Side-chain changes in a nanobody against a GIY-YIG nuclease family protein

The target was a bacterial GIY-YIG nuclease family protein.

Target sequence: MPDHSYWVYIVASGPCGWLYIGMTNDLVRRIGEHKHGQIDGYSRERGTDRLVWYEHHRYVDQAILREKRIKRWLRTWKFALIEESNPHWADLYGDLLAGGSAARSA

Starting nanobody, numbered sequentially along the chain: EVQLVESGGGLVQPGGSLTLSCAASGSDFSKLIMAWYRQAPGKKRELVAGITNKGDTEYMDSVKGRFTISRDNAKNSVYLQMNSLRAEDTAVYYCAALHLGSLGELYWGQGTLVTVSS

Predicted complex (target, then binder):
């Protein structure tokens, strides 16, 4: 049986900036689309193109639920989630491209 | 699993004060975001105040300056100091917790009733 990978992610315009929460089955491609302004008007207008957090899920229903719940959190709760693993809001995309291990919570 | 026990509710006159307490167990309290919600009859449950694991606070507009949320990690407890109480503050108040490593589900206490009678 094929393994499936799903990713819940947060892109930001900068530290403590505008946030966009999304889900994808191909994280590298999806973040590239954000960086080239190819995702919806909110993300393009706000410049949310810095990957500041992501999480792997084996099951799509869990990824969907996680995404929906995070979207409804208070802004400061989203900051707490990001800062647990990425206290300086570094753009994680470079590490992702280099094939590096991503911190995952599941 | 997180278990939450609220206390401190009661009857108070307008302009009065009350302190709500919530004791948490069953998880590492230092990993929990804590919040107070309230629900008045016929209304939706609404966030009143929240405090992150780092101590950052947020308040609904109608309670800013009157209510203060705080936490005591040594006692695994969160508090809501309510001052200058008004009739519209009458509600069942619920303690809530969020574990950052979960799927984002809130854990709830059973609630404590606050009545502000004019």
């Amino acid at each position: 049986m094929p393994d499936h990978s799903y990713w819940v992610y947060i892109v930001a315009s900068g530290p403590c900036g505008w946030l966009y929460i999304g889900m994808t089955n191909d994280l590298v491609r999806r973040i590239g689309e954000h960086k080239h302004g190819q995702i919806d008007g909110y993300s393009r207008e706000r410049g949310t193109d810095r990957l500041v957090w992501y999480e792997h899920h084996r099951y799509v229903d869990q990824a969907i639920l996680r995404e929906k719940r995070i979207k409804r959190w208070l802004r400061t709760w989203k900051f707490a989630l990001i800062e647990e693993s990425n206290p300086h809001w570094a753009d994680l995309y470079g590490d992702l491209l280099a094939g590096g291990s991503a911190a995952r919570s599941a | 699993e997180v278990q939450l026990v609220e206390s401190g509710g009661g009857l108070v006159q307008p302009g009065g004060s009350l302190t709500l307490s919530c004791a948490a167990s069953g998880s590492d309290f230092s990993k929990l975001i804590m919040a107070w919600y309230r629900q008045a009859p016929g209304k939706k449950r609404e966030l009143v105040a929240g405090i992150t694991n780092k101590g950052d606070t947020e308040y609904m507009d109608s309670v800013k300056g009157r209510f203060t949320i705080s936490r005591d990690n040594a006692k695994n407890s969160v508090y809501l100091q309510m001052n200058s109480l008004r009739a519209e503050d009458t509600a069942v108040y619920y303690c809530a917790a969020l574990h950052l490593g979960s799927l984002g589900e809130l854990y709830w206490g059973q609630g404590t009733l606050v009545t502000v009678s004019s």

All structures and effects on binding described here were computed, not measured.

1. Ile33→Val shortened a CDR1 side chain that rested on the target's Trp77. Predicted binding was preserved, and the starting design remained the baseline. Valine still met Trp77, while the binder's Thr52 picked up target Ala80 and its Leu100 picked up target Trp73. Isoleucine's extra carbon appeared dispensable, although the added contacts brought no clear benefit.

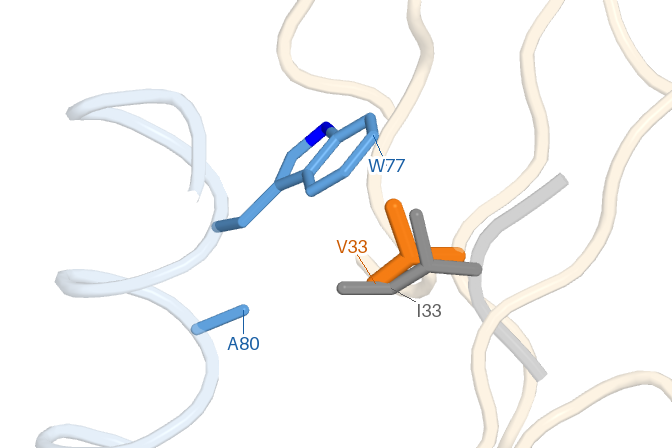
Ile33→Val beside target Trp77 and Ala80, with the old side chain in gray, the new one in orange and target residues in blue. In every panel, a dashed line is a polar contact in that particular model; the text counts only contacts that most of the models share.

2. Glu105→Leu replaced a CDR3 acid that lay against the target's Arg69. In the prediction, this variant seemed to bind less strongly than the baseline. It could not be placed on the target with confidence, so its contacts were unknown. A plausible reason was that leucine offered nothing to complement the arginine's positive charge.

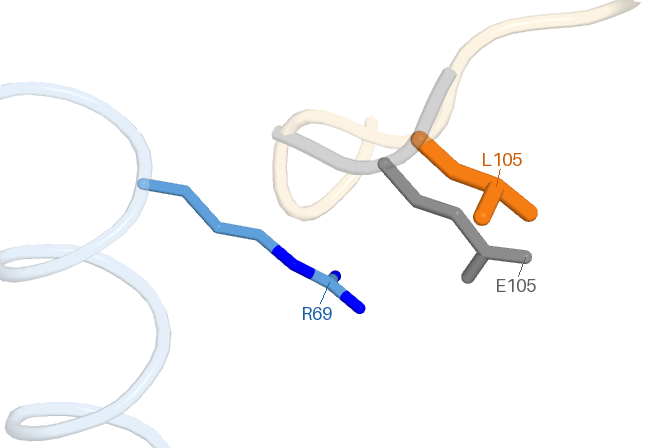
Glu105→Leu, shown with target Arg69.

3. Leu98→Tyr put an aromatic ring in CDR3 where leucine had touched the target's Trp73 and Trp77. Against the baseline, predicted binding was weaker. No reliable bound arrangement emerged, so I could only infer that tyrosine was too large or too polar for the space beside the two tryptophans.

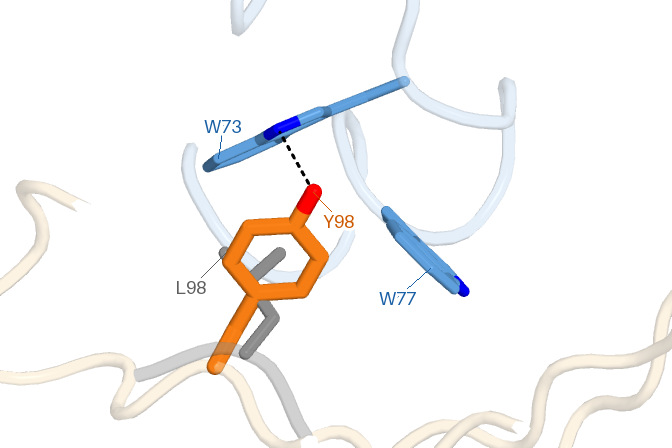
Leu98→Tyr, shown with target Trp73 and Trp77.

4. Thr52→Ser removed a methyl group from a CDR2 residue that sat against the target's Thr76. Modelled binding was impaired. Serine made no consistent contact with the target, and a new contact between binder Leu100 and target Trp73 did not compensate. Since both side chains carry a hydroxyl, the methyl probably supplied the useful packing.

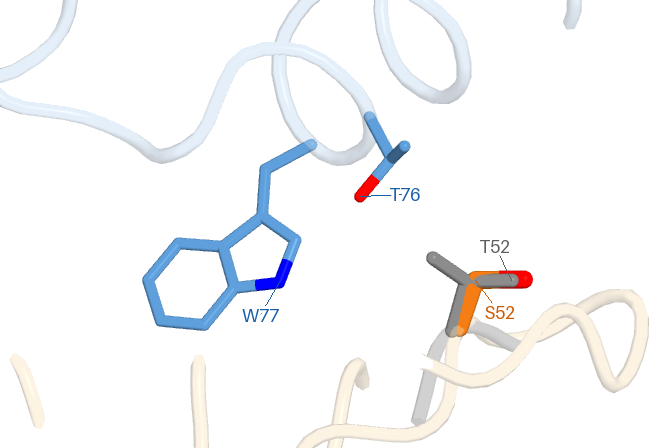
Thr52→Ser near target Thr76 and Trp77.

5. Ser102→Glu added a negative charge at a CDR3 position whose backbone hydrogen-bonded to the target's Arg66. The variant was predicted to bind about as strongly as the baseline and was not carried forward. Glutamate kept the same backbone bond and formed no salt bridge. The side chain likely mattered little because the main chain made the contact.

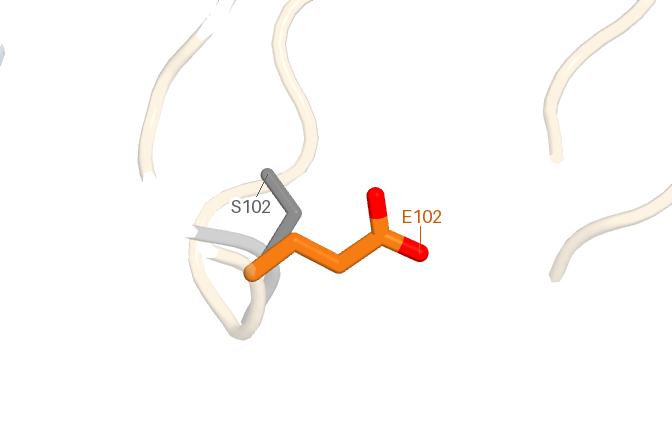
Ser102→Glu, with no target residue near enough to be drawn.

6. Glu58→Ala cut back a CDR2 side chain that both lay against the target's Thr76 and hydrogen-bonded to it. Compared with the baseline, computed binding was equivalent, and glutamate stayed. Alanine gave up both interactions and only grazed target Leu74. That hydrogen bond was apparently worth little overall, as often happens when water can satisfy the same groups.

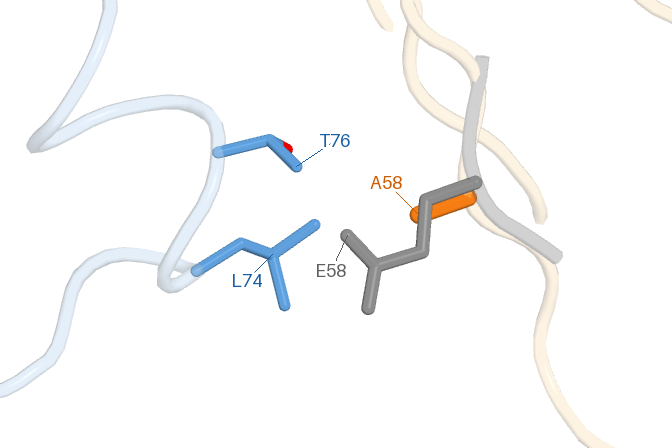
Glu58→Ala beside target Leu74 and Thr76.

7. Leu98→Val shortened the CDR3 residue that contacted the target's Trp73 and Trp77. Predicted binding improved, and this variant became the baseline. Valine kept both tryptophan contacts, while binder Thr52 gained target Ala80 and binder Leu100 gained target Trp73. Together with the tyrosine result, this suggested that a compact side chain fitted best here. The same added contacts had appeared in variant 1 without benefit, so they were unlikely to be the whole explanation.

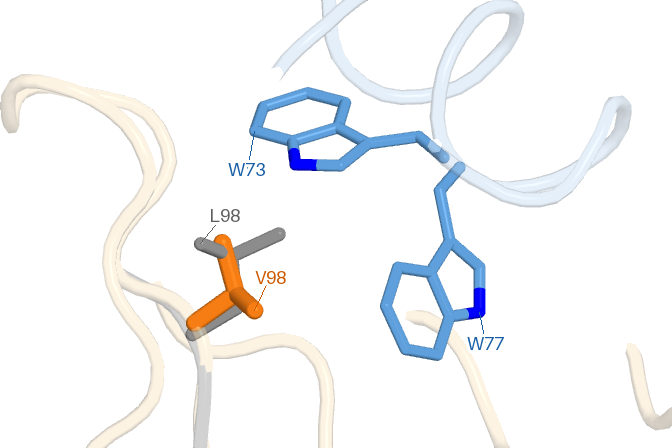
Leu98→Val beside target Trp73 and Trp77.

8. Glu105→Tyr replaced the CDR3 glutamate, which in this baseline formed a salt bridge with the target's Arg69. The modelled variant seemed to bind less strongly than the baseline. Tyrosine made only marginal contact with the arginine, and binder Leu100 lost target Trp73. Aromatic rings can stack on arginine, but this one apparently could not stand in for the charge pair.

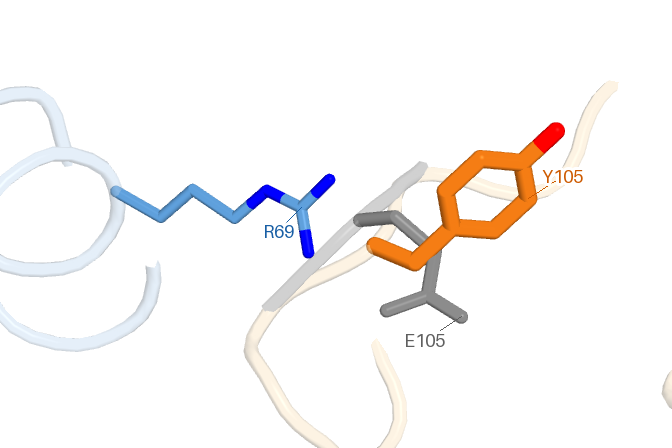
Glu105→Tyr, shown with target Arg69.

9. Asn53→Asp turned an amide into an acid at a CDR2 position that lightly brushed the target's Ala80 and Glu84. Computed binding was severely impaired. Aspartate held no stable target contact, and the salt bridge from binder Lys31 to target Glu84 disappeared, although binder Glu58 gained a hydrogen bond to the backbone of target Thr76. With the shape almost unchanged, repulsion from Glu84 was the likely cause.

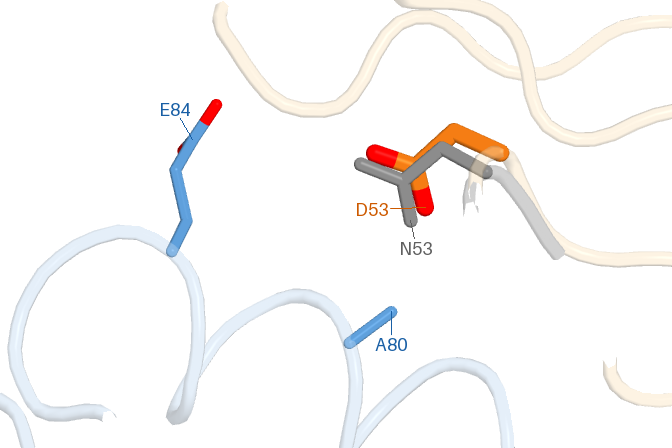
Asn53→Asp near target Ala80 and Glu84.

10. Lys31→Asn replaced the CDR1 lysine that lay along the target's Glu84 and formed a salt bridge with it. Against the baseline, predicted binding was far weaker. Asparagine scarcely reached Glu84. The change removed both the positive charge and a long packing surface, and this variant alone could not show which loss mattered more.

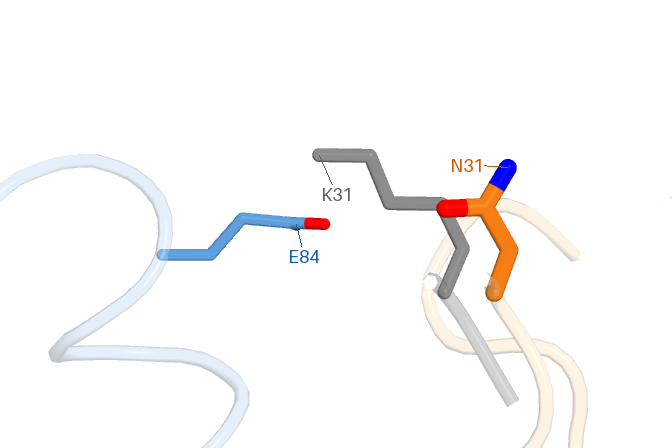
Lys31→Asn, shown with target Glu84.

11. Gly101→Leu added a side chain at a CDR3 position that had no consistent contact with the target. The variant was predicted to bind more strongly than the baseline and replaced it, carrying Val98 along. Leucine made only a glancing contact with target Arg66, too little to explain the gain. It may have helped by restricting the flexibility of the loop.

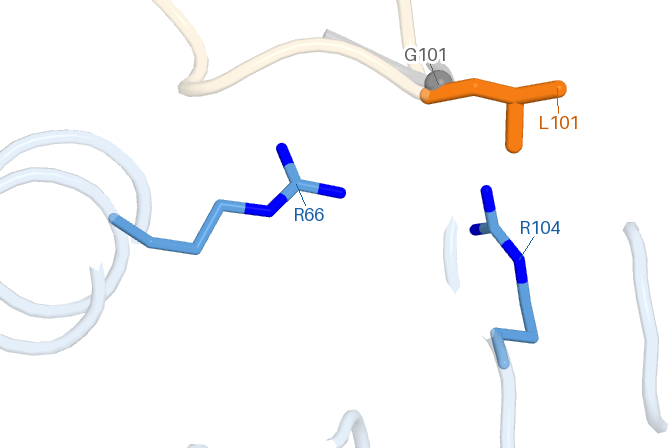
Gly101→Leu, shown with target Arg66 and Arg104.

12. Gly104→Asp introduced an acid where a CDR3 glycine had skimmed the target's Arg66, Arg69 and Trp73. Modelled binding was greatly impaired. Aspartate found no steady partner. The binder's Leu100 lost its backbone bond to target Arg66 and its contact with Trp73, and binder Asn53 lost the hydrogen bond it made to target Glu84 in this baseline. New contacts joined binder Leu47 to target Trp77 and binder Leu103 to target Ala106. Such scattered effects suggested that the nanobody had shifted to accommodate the side chain.

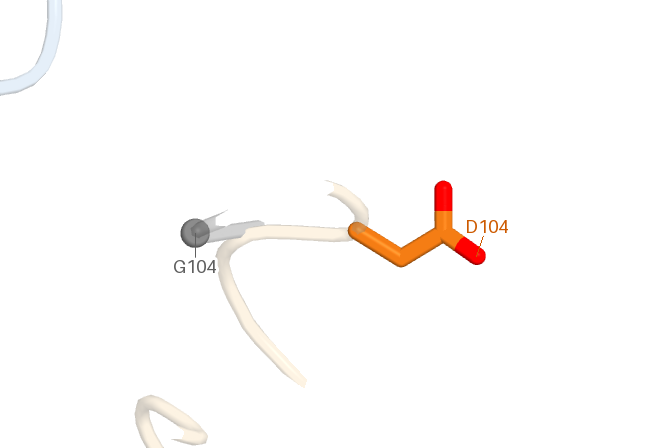
Gly104→Asp, with the old binder laid onto the new pose and no target residue close enough to be drawn.

13. Glu58→Tyr replaced the CDR2 glutamate, which now touched the target's Leu74 and Thr76 and hydrogen-bonded to the latter. Relative to the baseline, predicted binding was equivalent, and the change was not kept. Tyrosine rested on Leu74 alone. Since alanine had also been tolerated, this position seemed to make few demands on size or charge.

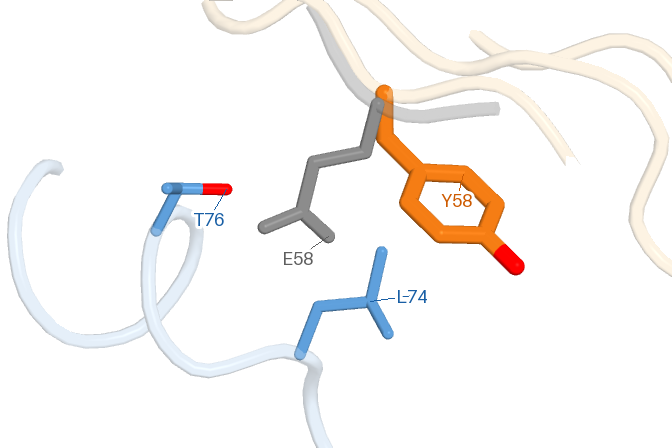
Glu58→Tyr beside target Leu74 and Thr76.

14. Lys31→Tyr exchanged the CDR1 lysine, with its packing and salt bridge to the target's Glu84, for a neutral ring. Computed binding was preserved, and lysine stayed in the baseline. Tyrosine still lay against Glu84, though the salt bridge and binder Asn53's hydrogen bond to that residue were gone. Set beside the asparagine result, this suggested that reaching Glu84 and covering it could suffice without a positive charge.

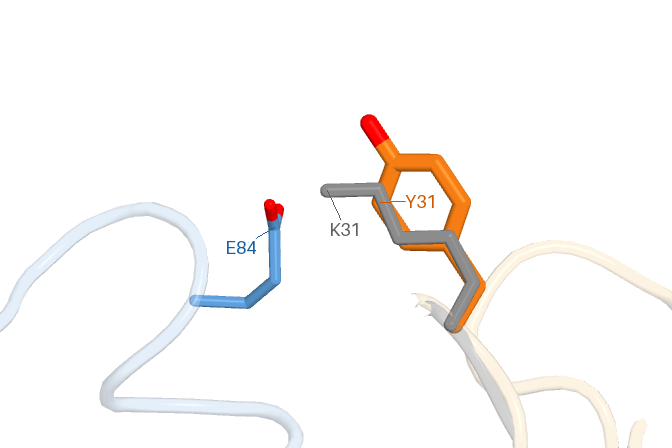
Lys31→Tyr, shown with target Glu84.

15. Leu103→Ile moved the branch point of a CDR3 side chain that contacted the target's Gln62. In the model, the variant seemed to bind about as strongly as the baseline, which was retained. Isoleucine leaned on target Leu65 and Arg66 instead, apparently trading one patch of the helix for another of similar value.

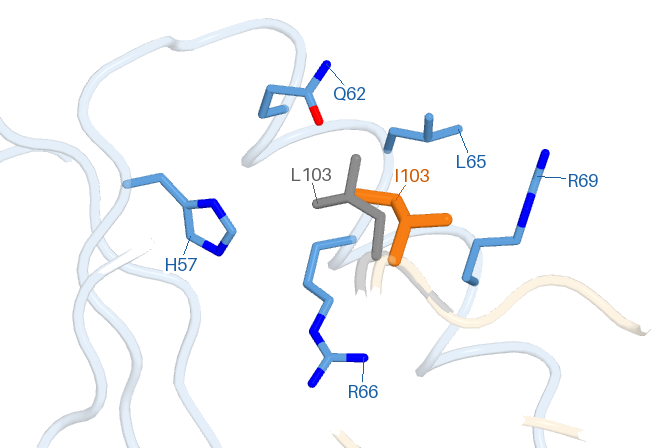
Leu103→Ile among target His57, Gln62, Leu65, Arg66 and Arg69.

16. Gly104→Gln placed a neutral, flexible side chain where glycine had lightly touched the target's Arg66, Arg69 and Trp73. Against the baseline, predicted binding was weaker. Glutamine only brushed Arg69. On the binder, Asn53 lost its bond to target Glu84, Leu100 lost target Trp73, and Leu103 moved from target Gln62 to His57. A penalty without any added charge pointed toward limited room or a backbone shape that favored glycine.

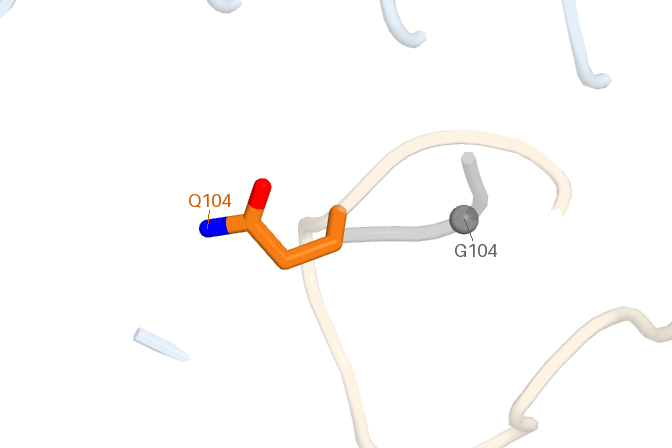
Gly104→Gln, with the old binder superimposed on the new pose and no target residue near enough to appear.

17. Gly104→Trp set a large aromatic ring at the same CDR3 position next to the target's Arg66, Arg69 and Trp73. Modelled binding was severely impaired. For all its surface, tryptophan hardly met Arg69, and the binder's Thr52, Asn53 and Leu100 lost their respective contacts with target Ala80, Glu84 and Trp73. Acidic, neutral polar and aromatic replacements had all disturbed contacts outside CDR3, consistent with glycine letting the whole binder seat properly.

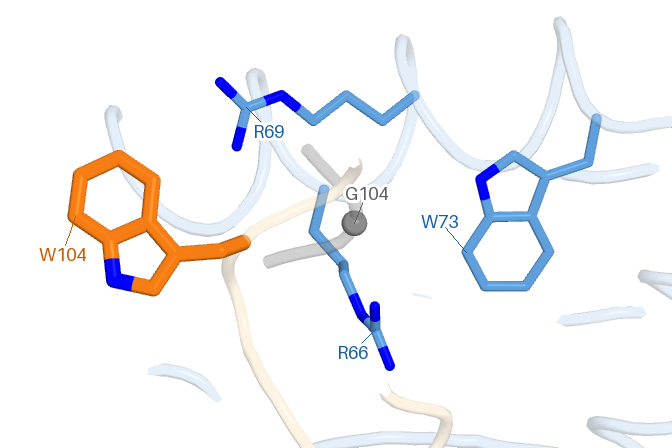
Gly104→Trp, shown with target Arg66, Arg69 and Trp73.

18. Glu105→Asp shortened the CDR3 acid that lay against the target's Arg69 and formed a salt bridge with it. Compared with the baseline, computed binding was equivalent, and glutamate was retained. Aspartate kept both interactions. Given the losses with leucine and tyrosine, negative charge seemed to matter more here than exact length.

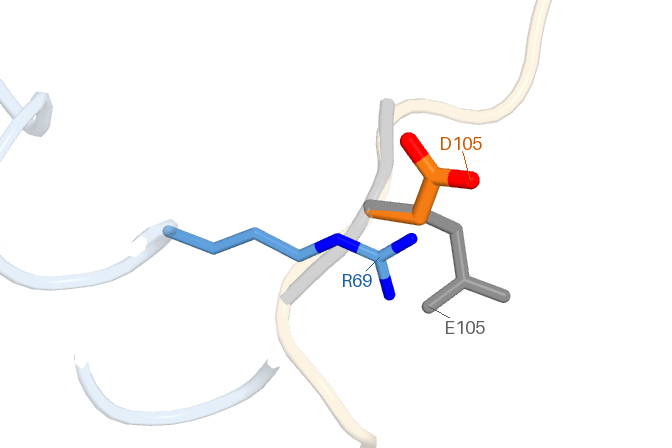
Glu105→Asp beside target Arg69.

19. Ile33→Val trimmed the CDR1 residue on the target's Trp77, this time in a binder carrying Val98 and Leu101. Predicted binding improved, and the variant became the baseline. Valine still rested on Trp77, and the contacts offered no explanation for the gain. The same change had been neutral in variant 1, so its value apparently depended on the surrounding residues. Binder positions 33 and 98 both touched Trp77, which made a joint fit plausible, but no variant separated the influence of Val98 from that of Leu101.

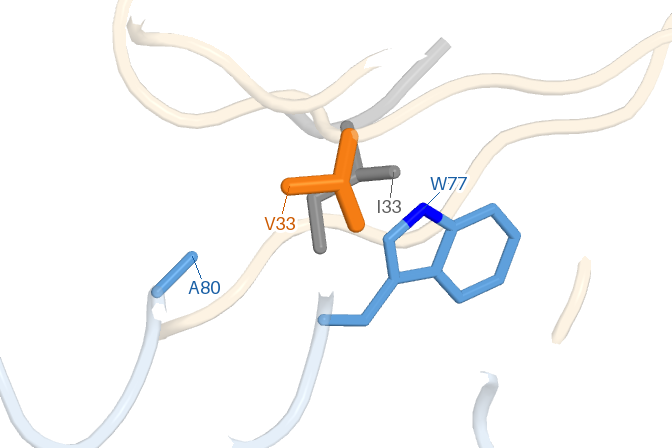
Ile33→Val beside target Trp77 and Ala80.

The best design was variant 19, which carried Ile33→Val + Leu98→Val + Gly101→Leu. It was predicted to bind far more strongly than the starting nanobody, and its interface was modelled with confidence.

Final sequence: EVQLVESGGGLVQPGGSLTLSCAASGSDFSKLVMAWYRQAPGKKRELVAGITNKGDTEYMDSVKGRFTISRDNAKNSVYLQMNSLRAEDTAVYYCAAVHLLSLGELYWGQGTLVTVSS

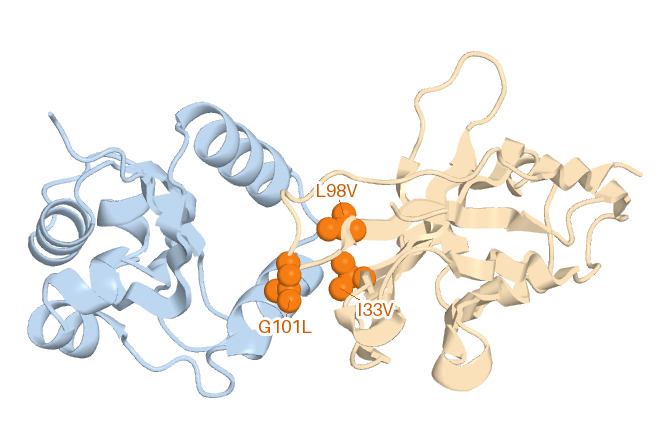
The whole final complex, with the target in pale blue, the binder in pale orange and the side chains that differ from the start as orange spheres.

The predictions favored compact hydrophobic side chains around the target's Trp73 and Trp77. The binder's Val33, Ala35, Val98 and Leu106 gathered on Trp77, with Val98 also meeting Trp73. Binder Leu100 spanned target Trp73, Ala80, Leu81 and Glu84, framework Leu47 covered target Leu74, and binder Thr52 lay against target Thr76 and Ala80. Valine did best at 98 and, in the later background, at 33. Binder positions 35, 47, 100 and 106 were never varied, so their importance was inferred from contacts alone.

Around that core, the predictions favored an acid at binder position 105 for target Arg69. Facing target Glu84, they favored neutral asparagine at 53 and a side chain with reach, lysine or tyrosine, at 31. CDR3 also bound through its main chain, with Leu100 and Ser102 hydrogen-bonding to target Arg66 and Gly104 to target Trp73 in the final model. Within that loop, leucine did better than glycine at 101, while glycine beat every replacement tried at 104. Binder positions 58, 102 and 103 tolerated the changes tested.

The changes to avoid, by these predictions, were tyrosine at 98, serine at 52, an uncharged residue at 105 and added side chains at 104. The largest losses came from aspartate or tryptophan at 104, aspartate at 53 and asparagine at 31.